Researcher: The target is an MPN domain-containing protein: MAHRPLRKGLSGFEAVLVIPESLLDGILASARSGAPREVCGWLAGEGGRVERIYAVPNVAESGFRMHPEAQLSTMREIREASLDLVGTYHSHPRTPARPSVRDLQLGSYPDCLHLIVSLVEPAVRAFRISGGTVRDVEVVVE

The starting antibody Fv is: VH: EVKLLESGGGLVKPGGSLKLSCTASGIWYKVLYMSWVRQIPEKRLEWVASIGRRGNTYYPDSVAGRFTISRDNVRNILYLQMSSLRSEDTALYYCARNVFLNYWGQGTLVTVSS VL: DIVMTQAAFSNPVTLGTSASISCRSTKSLLSSDGINQLYWYLQKPGQSPQLLIYQNKYRFSGVPNRFSSSGSGTDFTLRISRVEAEDVGVYYCAQSLELPLTFGGGTKLEIK

Backbone model:
């Protein structure tokens, strides 16, 4: 009898985002506080492992856009803390944790992982954008 | 502290069926990759089943068609339905969370014997 | 299937000295992103397995820095510096590059 085709890796993903549960809980709490507006910020650490989050003010009325000067100053803080940029996070207060068309602009950060936290059914999704293609990233809660 | 607790093990005859449960904590359960791994007495660890956040399931050939992994994301329960059990399925069955298997339960013993 | 091979026993070690545990795979575990999908677990007597090292590099939360892993491709070594009594148990390597996930047979660490 034919068996399921084998796939590469644990779920076909080549990258993994590792985040402590306390930090993920913190992002969820921030998202609830900021609703109905999206919240956003940086994920910092080493490789795909998140050690610290940095909130950045959202200047967009709908969607998210990091405040330009706060974006730069938090990136400097990350460097001064001897951490690497792991990626971004933002919230979806009223939609699922699926990247929107606007979220595809995150492709300008080709080495970053991107985390969406949704309030509709508390859920997370991580992804990266490579060559205009969204690729799922597995989330490991540490 | 992360806690995973297996239950439902016991003695069953060859050809029989048994359903294992694993209760898990945390609001992030539904986004986690979950697995069953069994340990043949005092020796080998063998992966048995995995289920992803979207409900996609994976099995090795040794149990494919006989075992079914499922999850209840409301109650945070992971299940393993075992059927057509064989003596070689005798093992301590663990649930584990995440693709790294970074937390394990204490296990529930399944004994398949006439 | 990728076969993971370990010796069943390490040489007994004196407390406070170092130990090394080898693991070999039948296929390179180096993924296309340059990451070895190699994992180390410890099973202490009477306990379930616990994760020590993931992706051949990172220590899981709470794991002392005297645990480290080296190697790439098909040959890997877990090193335990300054072995302590609580390090006694069976050490398993595992791979997650391809399904089925596979474990080594385990290496028992013994104290002299």
């Amino acid at each position: 009898m034919a068996h399921r085709p084998l796939r590469k890796g644990l779920s076909g993903f080549e990258a993994v985002l590792v985040i402590p549960e306390s930090l993920l809980d913190g992002i969820l709490a921030s998202a609830r506080s900021g609703a109905p507006r999206e919240v956003c910020g940086w994920l910092a650490g080493e490789g795909g492992r998140v050690e610290r989050i940095y909130a950045v003010p959202n200047v967009a009325e709908s969607g998210f856009r990091m405040h330009p000067e706060a974006q730069l100053s938090t990136m400097r803080e990350i460097r001064e803390a001897s951490l690497d940029l792991v990626g971004t996070y933002h919230s979806h207060p009223r939609t699922p944790a699926r990247p929107s068309v606007r979220d595809l602009q995150l492709g300008s950060y080709p080495d970053c992982l991107h985390l969406i936290v949704s309030l509709v059914e508390p859920a997370v999704r991580a992804f990266r954008i490579s060559g205009g293609t969204v690729r799922d990233v597995e989330v490991v809660v540490e | 502290e992360v806690k995973l607790l297996e239950s439902g093990g016991g003695l069953v005859k060859p050809g029989g069926s048994l359903k294992l449960s694993c209760t898990a904590s945390g609001i992030w359960y539904k986004v986690l990759y979950m697995s069953w791994v069994r340990q043949i007495p005092e020796k080998r660890l063998e992966w048995v089943a995995s289920i992803g956040r979207r409900g996609n399931t994976y099995y090795p050939d040794s149990v494919a068609g006989r075992f079914t992994i499922s999850r209840d994301n409301v109650r945070n329960i992971l299940y393993l339905q075992m059927s057509s059990l064989r003596s070689e399925d005798t093992a301590l069955y663990y649930c584990a969370r995440n693709v790294f298997l970074n937390y394990w339960g204490q296990g529930t013993l399944v004994t398949v014997s006439s | 299937d990728i076969v993971m091979t370990q010796a069943a026993f390490s040489n007994p070690v004196t407390l406070g000295t170092s130990a090394s545990i080898s693991c070999r795979s039948t296929k390179s575990l180096l993924s296309s992103d340059g990451i070895n999908q190699l994992y180390w677990y410890l099973q202490k007597p009477g306990q379930s397995p616990q994760l020590l090292i993931y992706q051949n590099k990172y220590r899981f939360s709470g794991v002392p820095n005297r645990f480290s892993s080296s190697g790439s491709g098909t040959d890997f070594t877990l090193r335990i510096s300054r072995v302590e009594a609580e390090d006694v148990g069976v050490y398993y390597c595992a791979q997650s590059l391809e399904l089925p996930l596979t474990f080594g047979g385990g290496t028992k660490l013994e104290i002299k």

Where do they meet?

Modeller: All structures and outcomes here are computed predictions, not measurements. With each chain numbered sequentially, heavy Trp28 lies against a target helix, while heavy residues 97 to 100 meet the strands carrying target Val16, Val18, Val140 and Val141. Both chains surround target Leu10, in a loop.

Researcher: What does heavy Arg54 to Glu do?

Modeller: The arginine pairs with target Asp136 but sits near target Arg98 and Arg125. Predicted affinity increases, and this candidate becomes the working design. Glutamate can form a salt bridge with Arg125, probably turning repulsion into attraction.

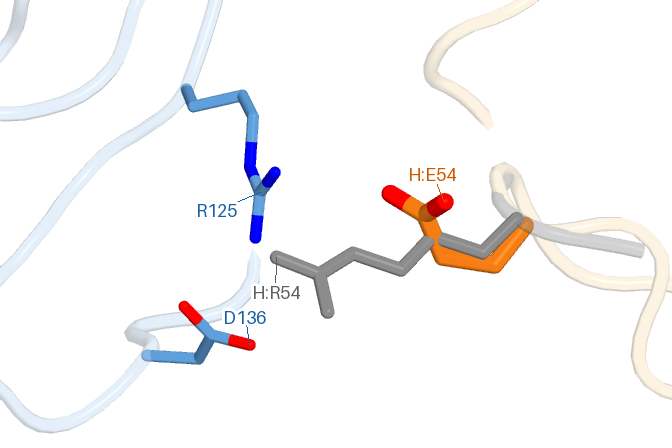
Heavy Arg54 to Glu near target Arg125 and Asp136, with the old side chain gray, the new one orange and target residues blue. Throughout, dashed lines are the polar contacts of just the one model drawn; the description keeps to bonds found in a majority of the models.

Researcher: And heavy Val31 to Ile with heavy Tyr33 to Arg?

Modeller: In CDR-H1, Val31 touches target Val124, and Tyr33 touches target Leu10 and Glu138. The modelled interface improves, so both swaps stay. Isoleucine keeps Val124, while arginine keeps Leu10 and takes over a salt bridge to Glu138 from heavy Arg53. Its long, charge-tipped chain plausibly suits that mixed surface, though either swap could be responsible.

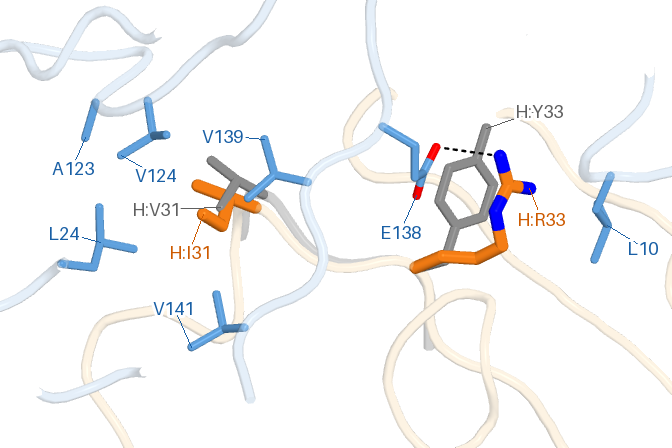
Heavy Val31 to Ile and Tyr33 to Arg, with target Leu10, Val124 and Glu138.

Researcher: What about heavy Trp28 to Tyr with light Leu99 to Gln?

Modeller: Trp28 rests against target Glu21, Leu24, Leu28, Val124 and Val141 and hydrogen-bonds to Asp25. Leu99 lies along target Leu6, Lys8, Gly9 and Leu10. This candidate underperforms in silico and is set aside. Glutamine adds backbone hydrogen bonds to that loop, but tyrosine loses Val124, suggesting that the smaller ring fills its site less well.

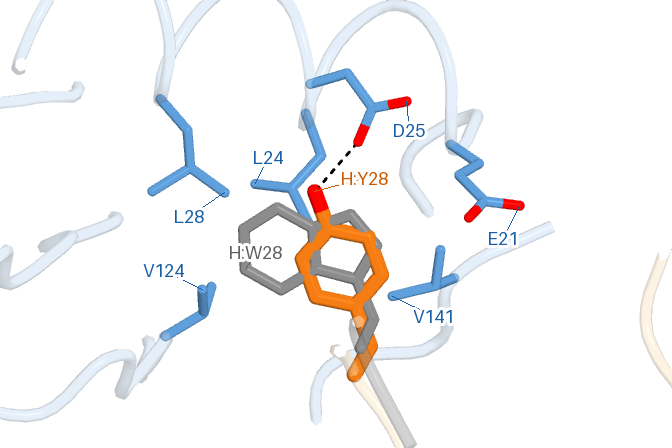
Heavy Trp28 to Tyr, with target Leu24, Asp25, Leu28 and Val124.

Researcher: Light Gln37 to Ser with light Tyr58 to His?

Modeller: Gln37 only grazes target Ser11, while Tyr58 contacts target Glu46 and Arg49. Predicted affinity is about the same, and neither swap is kept. Serine has no lasting contact and histidine retains Arg49, so a different ring may be tolerable here.

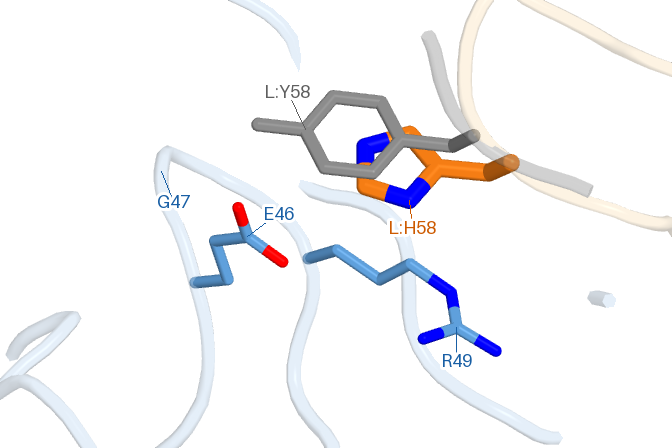
Light Tyr58 to His, with target Glu46, Gly47 and Arg49.

Researcher: How about heavy Glu54 to Lys with heavy Phe100 to Val?

Modeller: Glu54 has no steady partner in this prediction, so its salt bridge is uncertain. Phe100 covers target Val16, Val18 and Val140. The pair is predicted to impair binding and is dropped. Lysine pairs with target Asp136, but valine reaches only Val140. Lost hydrophobic coverage and renewed positive charge near target Arg125 could both contribute.

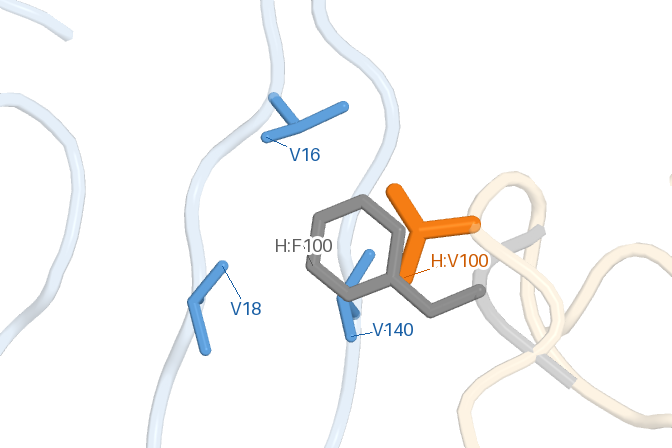
Heavy Phe100 to Val, with target Val16, Val18 and Val140.

Researcher: Heavy Arg53 to Tyr with heavy Tyr59 to Phe?

Modeller: Arg53 hydrogen-bonds to the backbone of target Val124, and Tyr59 brushes target His3. The modelled interface holds level, so the working design stands. The new tyrosine leans on target Arg125, and phenylalanine finds no regular partner. The arginine's hydrogen bond appears replaceable.

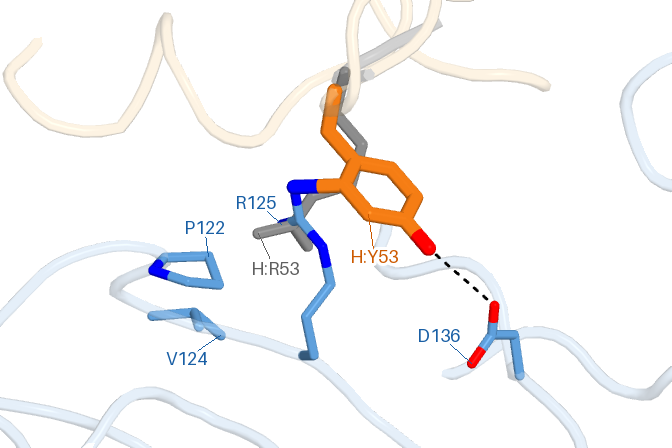
Heavy Arg53 to Tyr, with target Val124, Arg125 and Asp136.

Researcher: What happens with heavy Trp28 to Phe and light Ser31 to Arg?

Modeller: Trp28 spans the target helix and Val124, whereas Ser31 has no stable contact. The swaps are expected to reduce affinity and are left out. Arginine gains hydrogen bonds to the backbone of target Ser11 and Glu14, but phenylalanine loses Val124 and cannot hydrogen-bond to target Asp25. As with tyrosine, a smaller ring may be the cost, though neither change occurs alone.

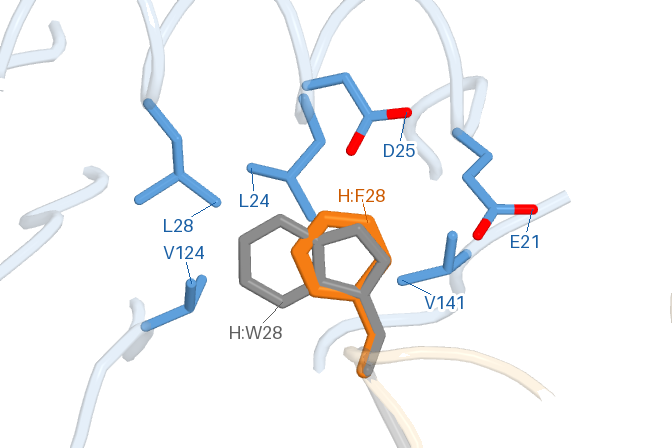
Heavy Trp28 to Phe, with target Leu24, Asp25, Leu28 and Val124.

Researcher: And heavy Arg53 to Ala with light Leu99 to Gln?

Modeller: Arg53 bonds to the target's Val124 backbone, and Leu99 lies along the target's Leu10 loop. This candidate outperforms in silico and becomes the working design. Alanine makes no lasting contact. Glutamine touches target Arg7 and Gly9, and both its backbone and side chain hydrogen-bond to the backbone of target Lys8. Those bonds may help, as may removing positive charge near target Arg125. This also hints that heavy Tyr28 was the liability in the earlier glutamine candidate.

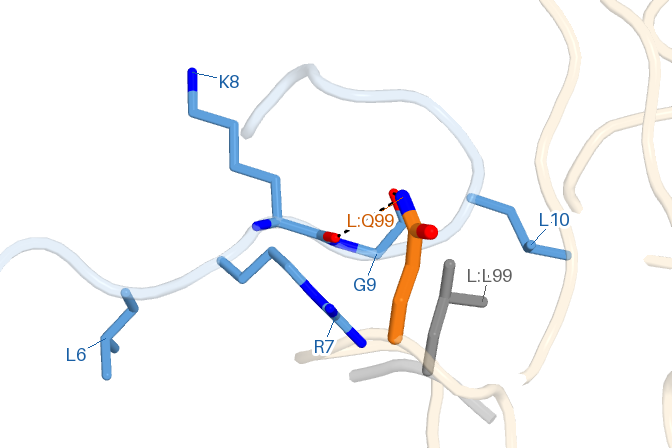
Light Leu99 to Gln, with target Leu6 through Leu10.

Researcher: What does light Tyr58 to Glu do?

Modeller: This CDR-L2 tyrosine rests on target Glu46. Predicted affinity decreases, so tyrosine stays. Glutamate holds no target contact, probably because it lacks the ring that histidine preserves and brings negative charge toward another acid.

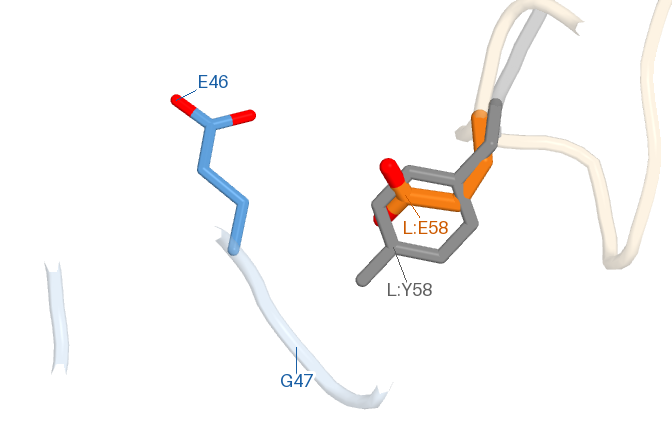
Light Tyr58 to Glu, with target Glu46 and Gly47.

Researcher: Heavy Trp28 to Pro with heavy Asn102 to Met?

Modeller: Trp28 sits against the target helix, and Asn102 skims target Val140 through Glu142. The modelled interface deteriorates sharply, and both swaps are discarded. The antibody cannot be placed reliably, so its new contacts are unknown. Proline removes the large ring and may distort CDR-H1, but methionine could contribute too.

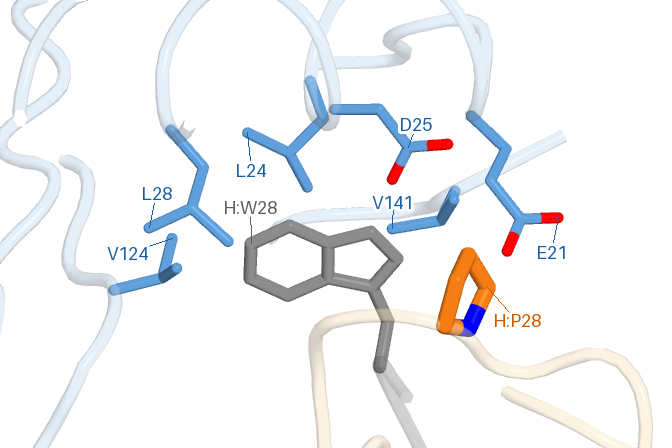
Heavy Trp28 to Pro, overlaid on the earlier design's pose, with target Leu24, Asp25 and Val124.

Researcher: How about heavy Arg97 to Glu with light Lys27 to Leu?

Modeller: Arg97 hydrogen-bonds to the backbone of target Val141, while Lys27 has no consistent partner. The pair is predicted to impair binding and is not kept. Neither new residue engages the target. The likelier cause is glutamate, whose side chain cannot donate that hydrogen bond.

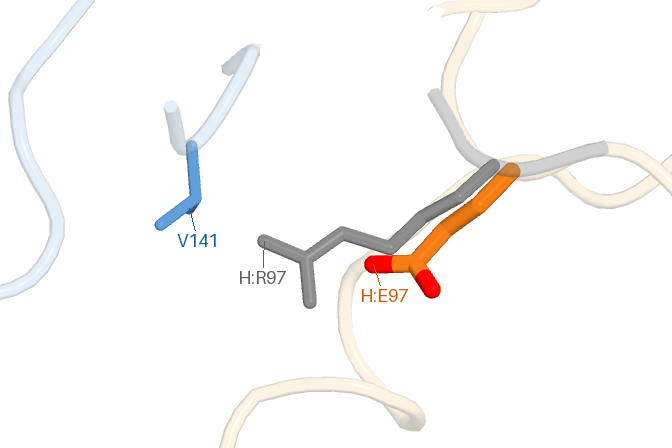
Heavy Arg97 to Glu, with target Val141.

Researcher: And heavy Leu32 to Asn with light Ser61 to Asp?

Modeller: Leu32 presses against target Val141, and Ser61 grazes target Glu142. Predicted affinity decreases, leaving the working design unchanged. Asparagine only skims the strand, aspartate has no steady contact, and heavy Asn98 loses its hydrogen bond to Val141. Leucine may help seat that strand, and an acid near Glu142 may also be unfavorable.

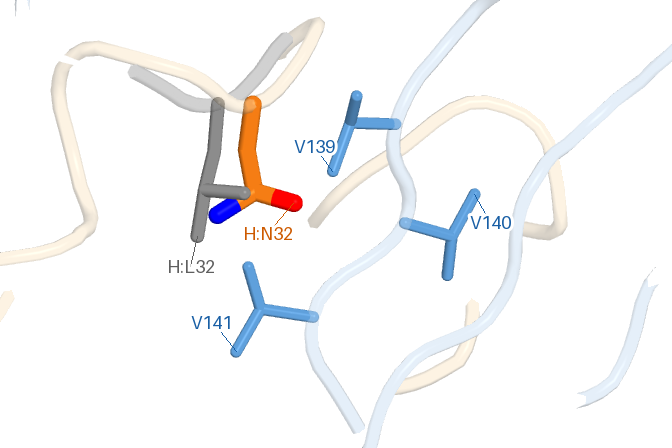
Heavy Leu32 to Asn, with target Val139, Val140 and Val141.

Researcher: What about heavy Arg33 to Phe with light Tyr54 to Trp?

Modeller: Arg33 contacts target Leu10 and Glu138, while Tyr54, in the framework, touches target Val18. The candidate underperforms in silico and is dropped. Both new rings keep the hydrophobic contacts, with phenylalanine adding target Ser11 and tryptophan adding target Arg49. The Glu138 salt bridge disappears, which may outweigh the extra packing.

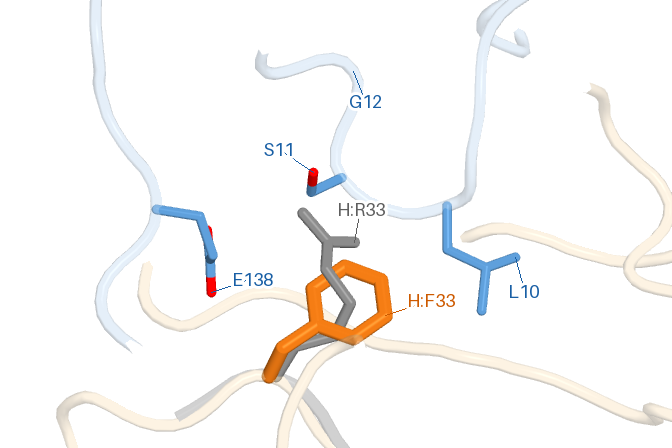
Heavy Arg33 to Phe, with target Leu10, Ser11 and Glu138.

Researcher: Heavy Tyr58 to Phe with light Leu97 to Phe?

Modeller: Heavy Tyr58 brushes target Leu10, and light Leu97 shares a backbone hydrogen bond with target Gly9. Predicted binding is essentially unchanged, so neither is adopted. Heavy Phe58 reaches target Leu6, while light Phe97 loses the hydrogen bond. The gain and loss may cancel.

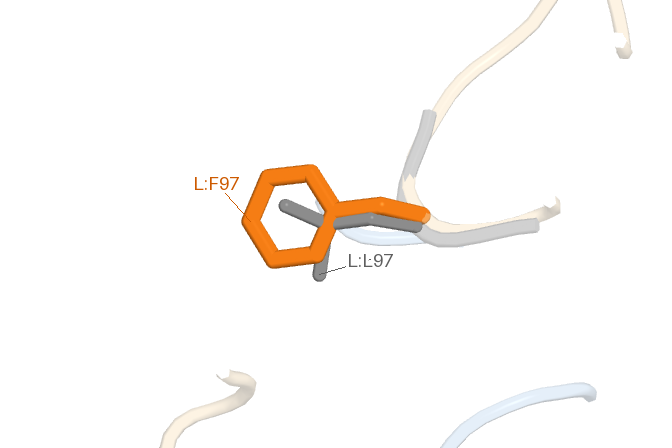
Light Leu97 to Phe, with no target residue near enough to draw.

Researcher: Which design comes out best overall?

Modeller: The one carrying heavy Val31 to Ile, Tyr33 to Arg, Arg53 to Ala and Arg54 to Glu, plus light Leu99 to Gln. It far outperforms the start in silico, with moderate confidence in its modelled interface.

Its sequence is: VH: EVKLLESGGGLVKPGGSLKLSCTASGIWYKILRMSWVRQIPEKRLEWVASIGAEGNTYYPDSVAGRFTISRDNVRNILYLQMSSLRSEDTALYYCARNVFLNYWGQGTLVTVSS VL: DIVMTQAAFSNPVTLGTSASISCRSTKSLLSSDGINQLYWYLQKPGQSPQLLIYQNKYRFSGVPNRFSSSGSGTDFTLRISRVEAEDVGVYYCAQSLEQPLTFGGGTKLEIK

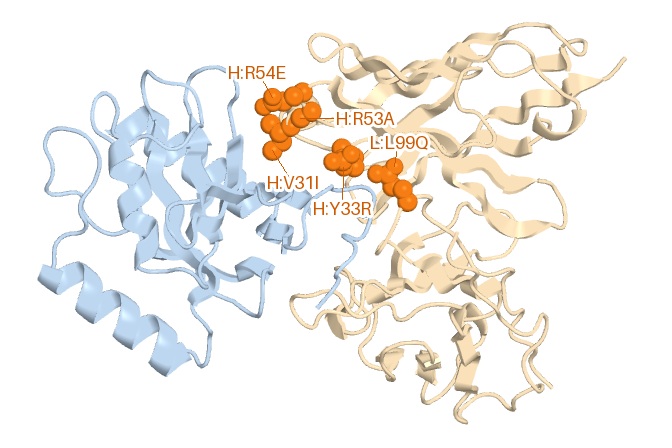
The final complex, with the target pale blue, the binder pale orange and side chains that differ from the start as orange spheres.

Researcher: What does this target want from a binder?

Modeller: The predictions favor broad hydrophobic coverage: tryptophan at heavy 28 against the target helix and Val124, leucine at heavy 32 on target Val141, and phenylalanine at heavy 100 across target Val16, Val18 and Val140.

Around these, they favor matched charges, with heavy Arg33 facing target Glu138 and heavy Glu54 near target Arg125. They also favor hydrogen bonds to the target backbone from heavy Arg97, heavy Asn98 and light Gln99, and a ring at light 58.

They argue against shrinking the heavy-chain aromatics at 28 and 100, making heavy 32 polar, or placing acids at heavy 97 or light 58. Only heavy 54 and light 58 have evidence from single swaps, so the other preferences are inferences from paired swaps and modelled contacts.